Target, a DUF2158 domain-containing protein from Noviherbaspirillum: MASVITHHSVRIVTLEPGDTVATQGLPGDIILEDIGRGWITHFIDEDGTVESYEDPFDTYNKALGSAKAAAEYQASGE

Starting antibody Fv: VH: EVQLVESGGGLVQPGGSLRLSCAASGYTYRILFMHWVRQAPGKGLEWVARVLRPPPQPSYNQKFKGRFTLSVDNSKNTAYLQMNSLRAEDTAVYYCARSSVKWWGQGTLVTVSS VL: DIQMTQSPSSLSASVGDRVTITCRSSQSINNNYYSNYLHWYQQKPGKAPKLLIYTTSNLKSGVPSRFSGSGSGTDFTLTISSLQPEDFATYFCSQLYSNRATFGQGTKVEIK

Binder residues are marked HC (heavy chain) or LC (light chain) and numbered sequentially along each chain; unmarked residues belong to the target. All structures and binding effects are computational estimates that experiments would have to confirm.

The site combines an acidic stretch of strands and loops with a helical face bearing Ala69, Ala70, Tyr73 and Gln74. In the starting model, HC His35, Arg50 and Ser100 converge on Glu51, while HC Lys102 forms salt bridges with Asp45 and Asp47. CDR-H1 and CDR-H2 cover Phe43, Tyr53 and the helix, and CDR-L1 tyrosines lie against Val21, Ala22, His42 and Val50. Each mutant is compared with the parent, the best design up to that point.

HC P55I replaces a CDR-H2 proline that grazes Ser66. Computed binding is essentially unchanged. The isoleucine packs against Ser66, but a nonpolar contact with a small polar residue probably offers little.

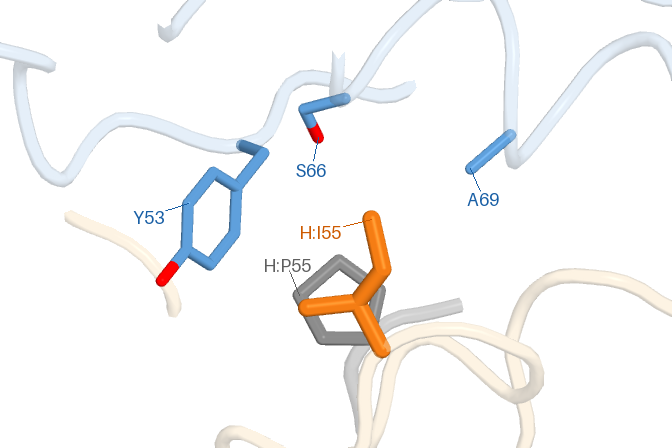
HC P55I near Tyr53, Ser66 and Ala69, with the old side chain gray, the new one orange and target residues blue, as in all close-ups. The close-ups each come from a single predicted structure, whose polar contacts are dashed; the text counts only contacts that most of the models share.

HC F33S removes a CDR-H1 ring that rests on Phe43 and Glu51. The mutation is predicted to be tolerated, with no clear gain. The serine hydrogen-bonds to Glu51, and LC Arg100 gains a salt bridge with Glu54. These polar contacts may offset the lost packing.

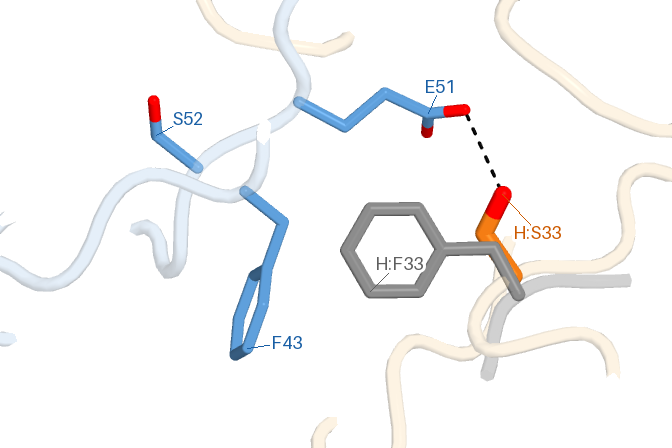
HC F33S with Phe43, Glu51 and Ser52.

In HC Y27L+R98Y+S99Y, the original tyrosine brushes Glu78, the arginine has no stable target contact, and the serine lies at the edge of Asp45 and Glu51. This mutant comes out behind in the prediction. HC Leu27 and Tyr98 make no lasting contact, and HC Tyr99 only skims Asp45 and Glu46. Losing a positive charge near an acidic surface could contribute, though the mutations are not separated here.

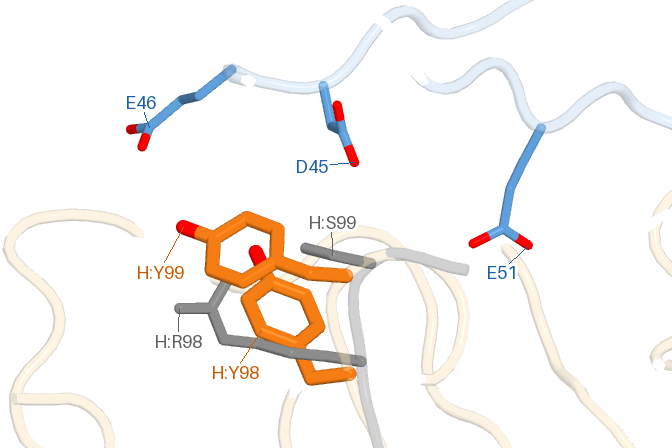
HC S99Y+R98Y with Asp45, Glu46 and Glu51.

LC N99T changes a CDR-L3 asparagine that packs on Ser52 and hydrogen-bonds to its backbone. It finishes level with the parent in the prediction. The threonine leans on Glu54 instead, and LC Tyr37 gains a hydrogen bond to the Val50 backbone, plausibly an even exchange.

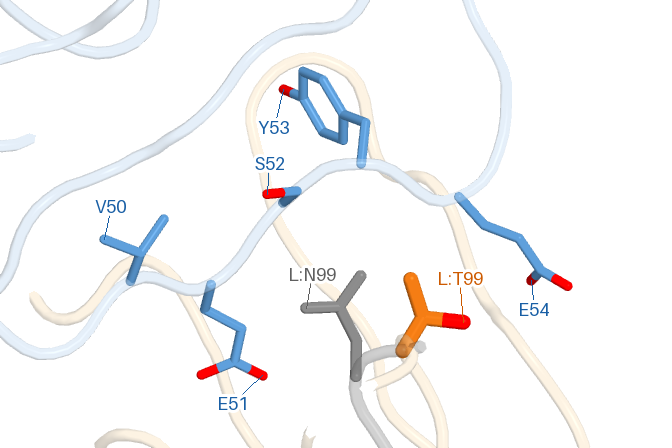
LC N99T beside target residues Val50 through Glu54.

HC S99Y alone alters the CDR-H3 serine bordering Asp45 and Glu51. Computed binding goes down. The ring packs on Asp45, but contacts are lost between HC Asn74 and Tyr73 and between LC Tyr34 and Ala22. A bulky residue here may disturb the fit, which could also account for the earlier triple mutant.

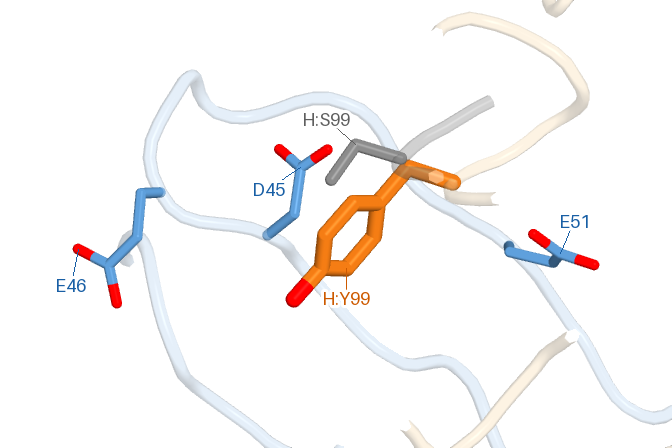
HC S99Y with Asp45, Glu46 and Glu51.

HC F33L+S100A with LC Y33E changes the phenylalanine on Phe43 and Glu51, the serine whose backbone bonds to Glu51, and the tyrosine on Val21 and His42. The result is a poorer predicted binder. Both new HC residues keep their predecessors' contacts, but LC Glu33 gives up the tyrosine's packing and sits near the target's own Glu33. HC Lys102 also loses its salt bridge with Asp45. Charge repulsion is a plausible cause, although it is not isolated.

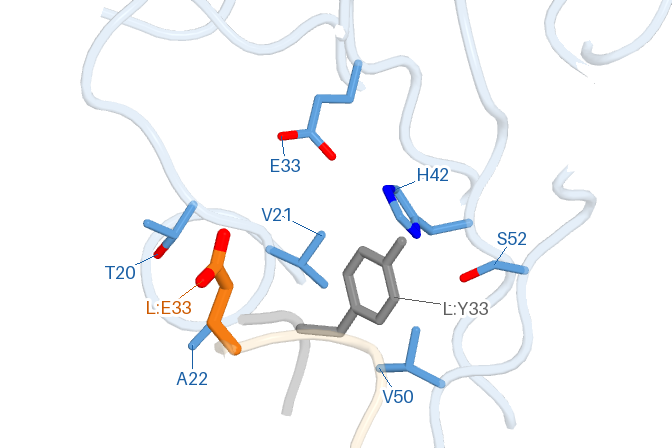
LC Y33E with target residues including Val21, Glu33 and His42.

HC Y29P replaces a CDR-H1 tyrosine in glancing contact with Glu46, Gln74 and Gly77. Computed binding holds steady. The proline is similarly peripheral, brushing Gln74, Gly77 and Glu78, so the ring apparently contributes little.

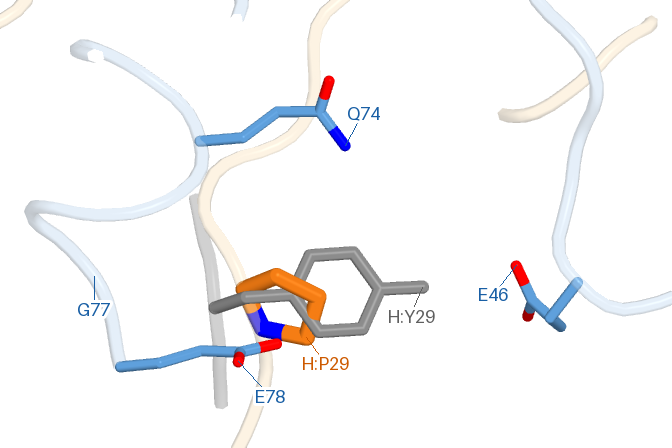
HC Y29P with Glu46, Gln74, Gly77 and Glu78.

HC S100A alone removes the hydroxyl from the CDR-H3 residue whose backbone bonds to Glu51. It is predicted to be advantageous and becomes the parent. The backbone bond survives, as it needs no particular side chain. No new contact explains the gain, though a methyl group may be cheaper to bury than a hydroxyl. The result suggests that the preceding triple mutant suffered from its other mutations.

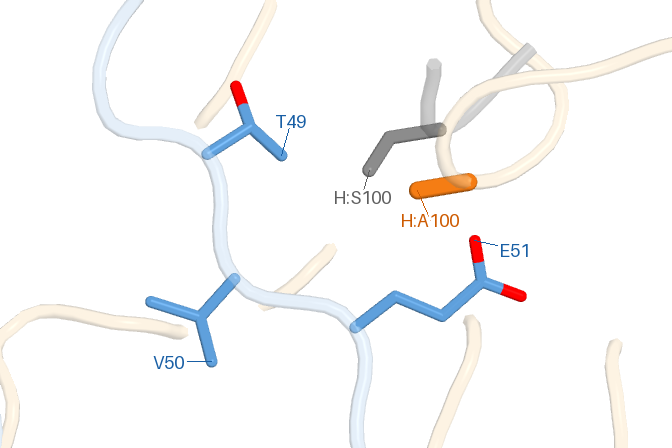
HC S100A with Thr49, Val50 and Glu51.

LC L96N puts an amide in place of a CDR-L3 leucine that packs on Glu51 in this parent. The prediction places it behind. The asparagine hardly reaches Glu51, and the contacts of LC Tyr54 with Asp47 and LC Asn99 with the Glu54 backbone disappear, despite a new salt bridge from HC Arg98 to Glu46. Glu51 already has polar partners, so nonpolar packing probably serves better here.

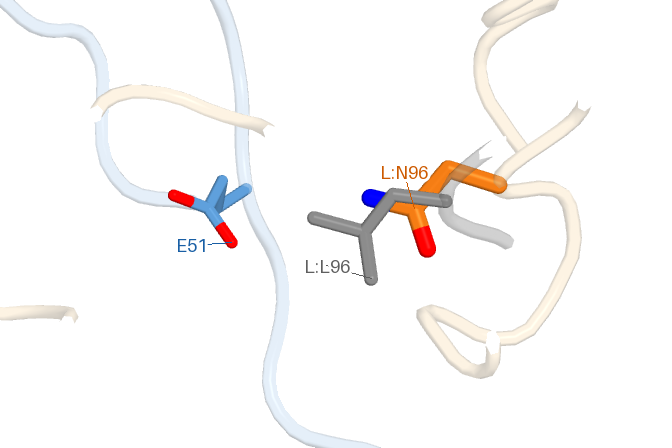
LC L96N with Glu51.

HC R30S+S99G with LC S35N changes an arginine that lies along Tyr73, Ser76 and Gly77 and shares a backbone hydrogen bond with Gln74. It also replaces HC Ser99, now bonded to Asp45, and LC Ser35, which packs on Val50. Computed binding goes down sharply. HC Ser30 still touches Tyr73 and bonds to the backbone there and at Gly77, but the glycine cannot keep the side-chain bond to Asp45, and LC Asn35 leaves Val50. Losses in separate regions may add up, and their shares are unknown.

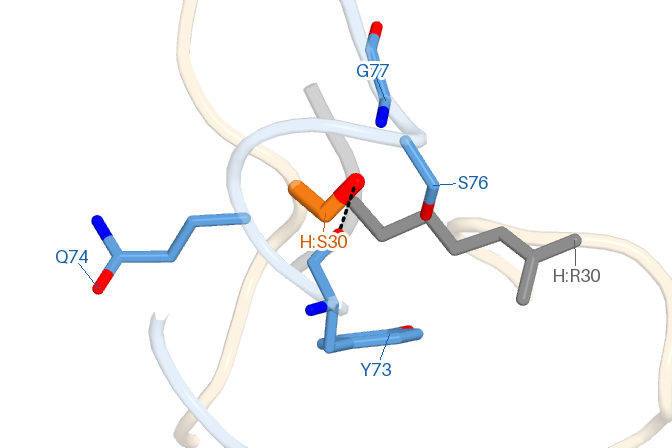
HC R30S with Tyr73, Gln74, Ser76 and Gly77.

HC S99N exchanges the serine bonded to Asp45 for a somewhat larger polar residue. This mutant comes out ahead in the prediction and is carried forward. The asparagine keeps the hydrogen bond and also packs against Asp45. Together with the tyrosine and glycine mutants, this suggests that the position suits a compact hydrogen-bond donor.

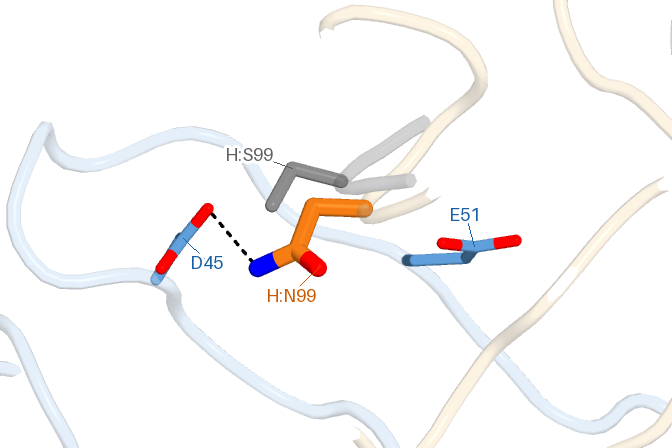
HC S99N with Asp45 and Glu51.

HC Y29R with LC N31R+S98G replaces a tyrosine grazing Gln74 and Gly77, an asparagine with no persistent contact, and a serine whose backbone bonds to Glu54. Computed binding goes up, and the new parent carries all three mutations. HC Arg29 packs on Gln74, LC Arg31 just reaches Glu54, and LC Gly98 preserves the backbone bond. Added positive charge should suit this acidic target, but this mutant cannot assign the credit.

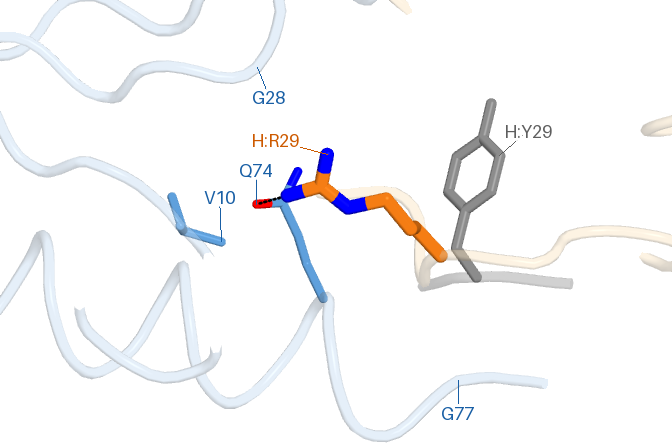
HC Y29R with Val10, Gly28, Gln74 and Gly77.

HC Y27F+F33Y with LC Y33L alters aromatics that pack, respectively, on Gly77, on Phe43 and Glu51, and on Val21 and His42. The combination is predicted to be severely damaging. HC Phe27 makes a backbone bond to Glu78, but HC Tyr33 loses Phe43, LC Leu33 loses His42, and HC Lys102 no longer bonds to Thr49. Serine is tolerated at HC 33, so losing Phe43 alone seems an insufficient explanation. Both mutants that replace LC Tyr33 fare badly, though neither tests it alone.

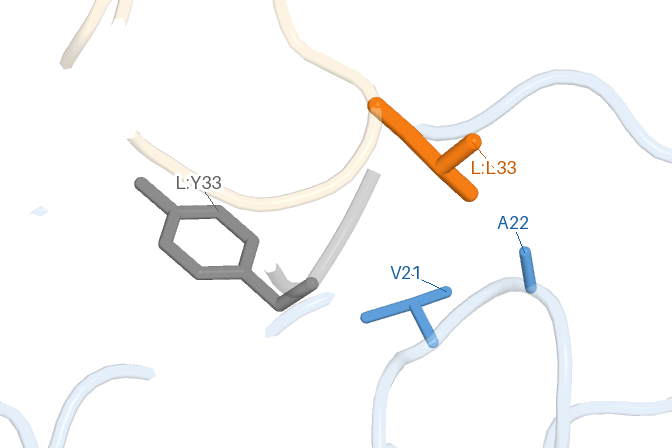
LC Y33L with Val21 and Ala22, the old binder superimposed on the new pose.

LC R31S removes the CDR-L1 arginine at the fringe of Glu54. It gives a poorer predicted binder. The serine has no stable target contact. Since the arginine's direct contact is so light, its value probably lies in longer-range attraction to the acidic surface.

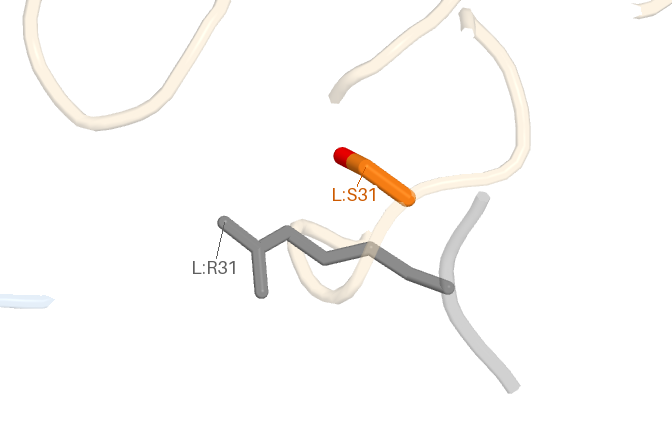
LC R31S, with the old binder superimposed on the new pose and no target residue near enough to draw.

HC R29T shortens the arginine that packs on Gln74. The prediction shows no clear difference. The threonine falls out of contact, and HC Arg30 loses its backbone bond with Gln74, apparently at little cost. The earlier triple mutant's gain therefore more likely comes from the LC mutations.

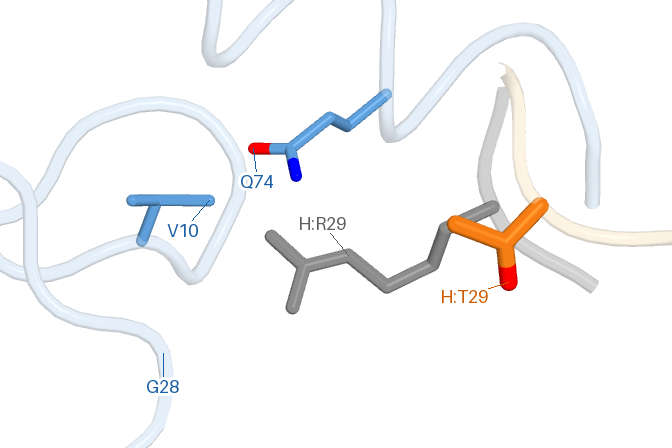
HC R29T with Val10, Gly28 and Gln74.

HC Y27D substitutes an acid for the tyrosine lying on Gly77. Here computed binding goes down. The aspartate has no steady partner, and HC Arg30 loses its packing on Tyr73 and its bonds to Gln74 and Ser76. The tyrosine may help position CDR-H1, and negative charge near Glu78 is probably unfavorable.

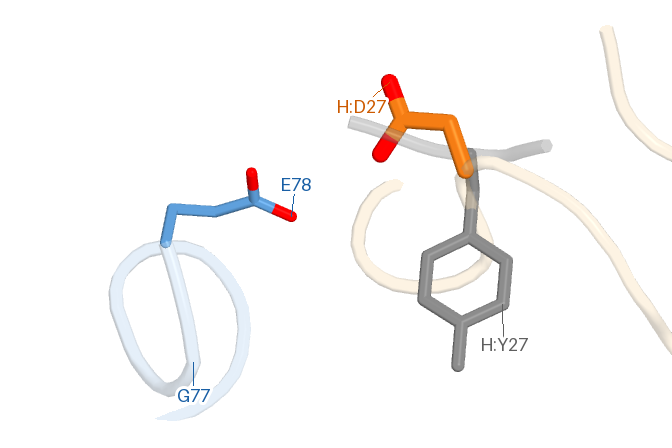
HC Y27D with Gly77 and Glu78.

LC Y97K replaces a CDR-L3 tyrosine that only brushes Glu54. It is predicted to be tolerated without benefit, so the parent stays. The lysine is equally marginal and forms no salt bridge, suggesting that positive charge helps only in some places.

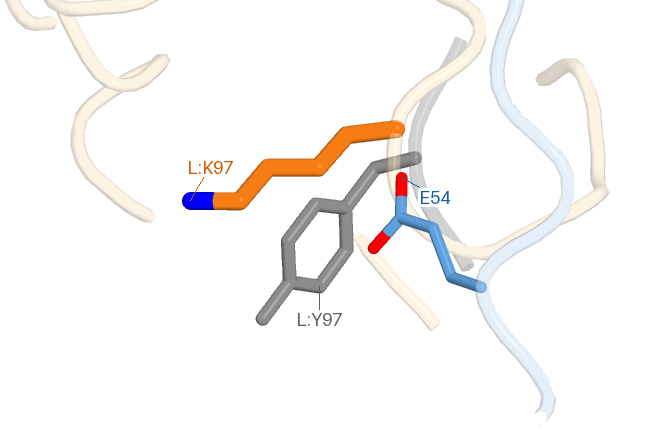
LC Y97K with Glu54.

The best design carries HC Y29R+S99N+S100A and LC N31R+S98G. It is a far better predicted binder than the starting Fv, and its interface is modelled with confidence.

Final sequence: VH: EVQLVESGGGLVQPGGSLRLSCAASGYTRRILFMHWVRQAPGKGLEWVARVLRPPPQPSYNQKFKGRFTLSVDNSKNTAYLQMNSLRAEDTAVYYCARNAVKWWGQGTLVTVSS VL: DIQMTQSPSSLSASVGDRVTITCRSSQSINRNYYSNYLHWYQQKPGKAPKLLIYTTSNLKSGVPSRFSGSGSGTDFTLTISSLQPEDFATYFCSQLYGNRATFGQGTKVEIK

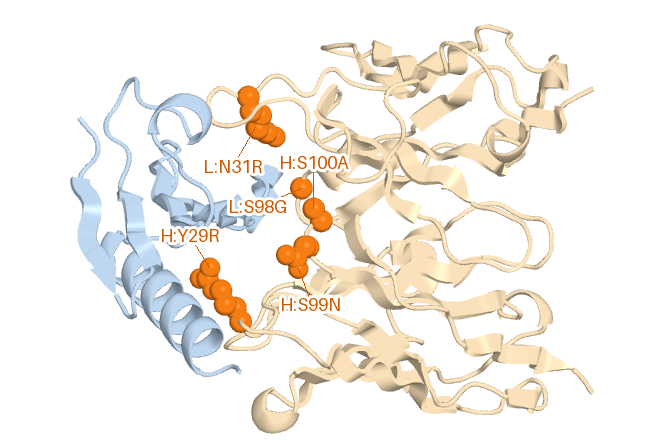
The final complex, with the target pale blue, the binder pale orange and side chains that differ from the start shown as orange spheres.

The predictions favor a binder that meets the acidic stretch with positive charge and compact hydrogen-bond donors. HC His35 and Arg50 engage Glu51, and HC Lys102 holds Asp45, Asp47 and Thr49, although these binder residues are never varied. Nearby, the preferred residues are asparagine at HC 99 to bond to Asp45, alanine at HC 100 and leucine at LC 96 to pack on Glu51, and arginine at LC 31 near Glu54.

Elsewhere the modelled interface rests largely on packing. HC Leu32 and Leu52 cover Phe43, HC Arg30, Arg53 and Pro54 surround Tyr73, HC Tyr27 lies on Gly77, and LC Tyr33 spans Val21 and His42. HC 29, HC 55, LC 97 and LC 99 accept the substitutions tried, and HC 33 accepts serine. The predictions disfavor a bulky ring at HC 99, a polar amide at LC 96, loss of the arginine at LC 31 and an acid at HC 27. With less certainty, because the evidence comes from combined mutations, they also argue against replacing HC Arg30 or LC Tyr33.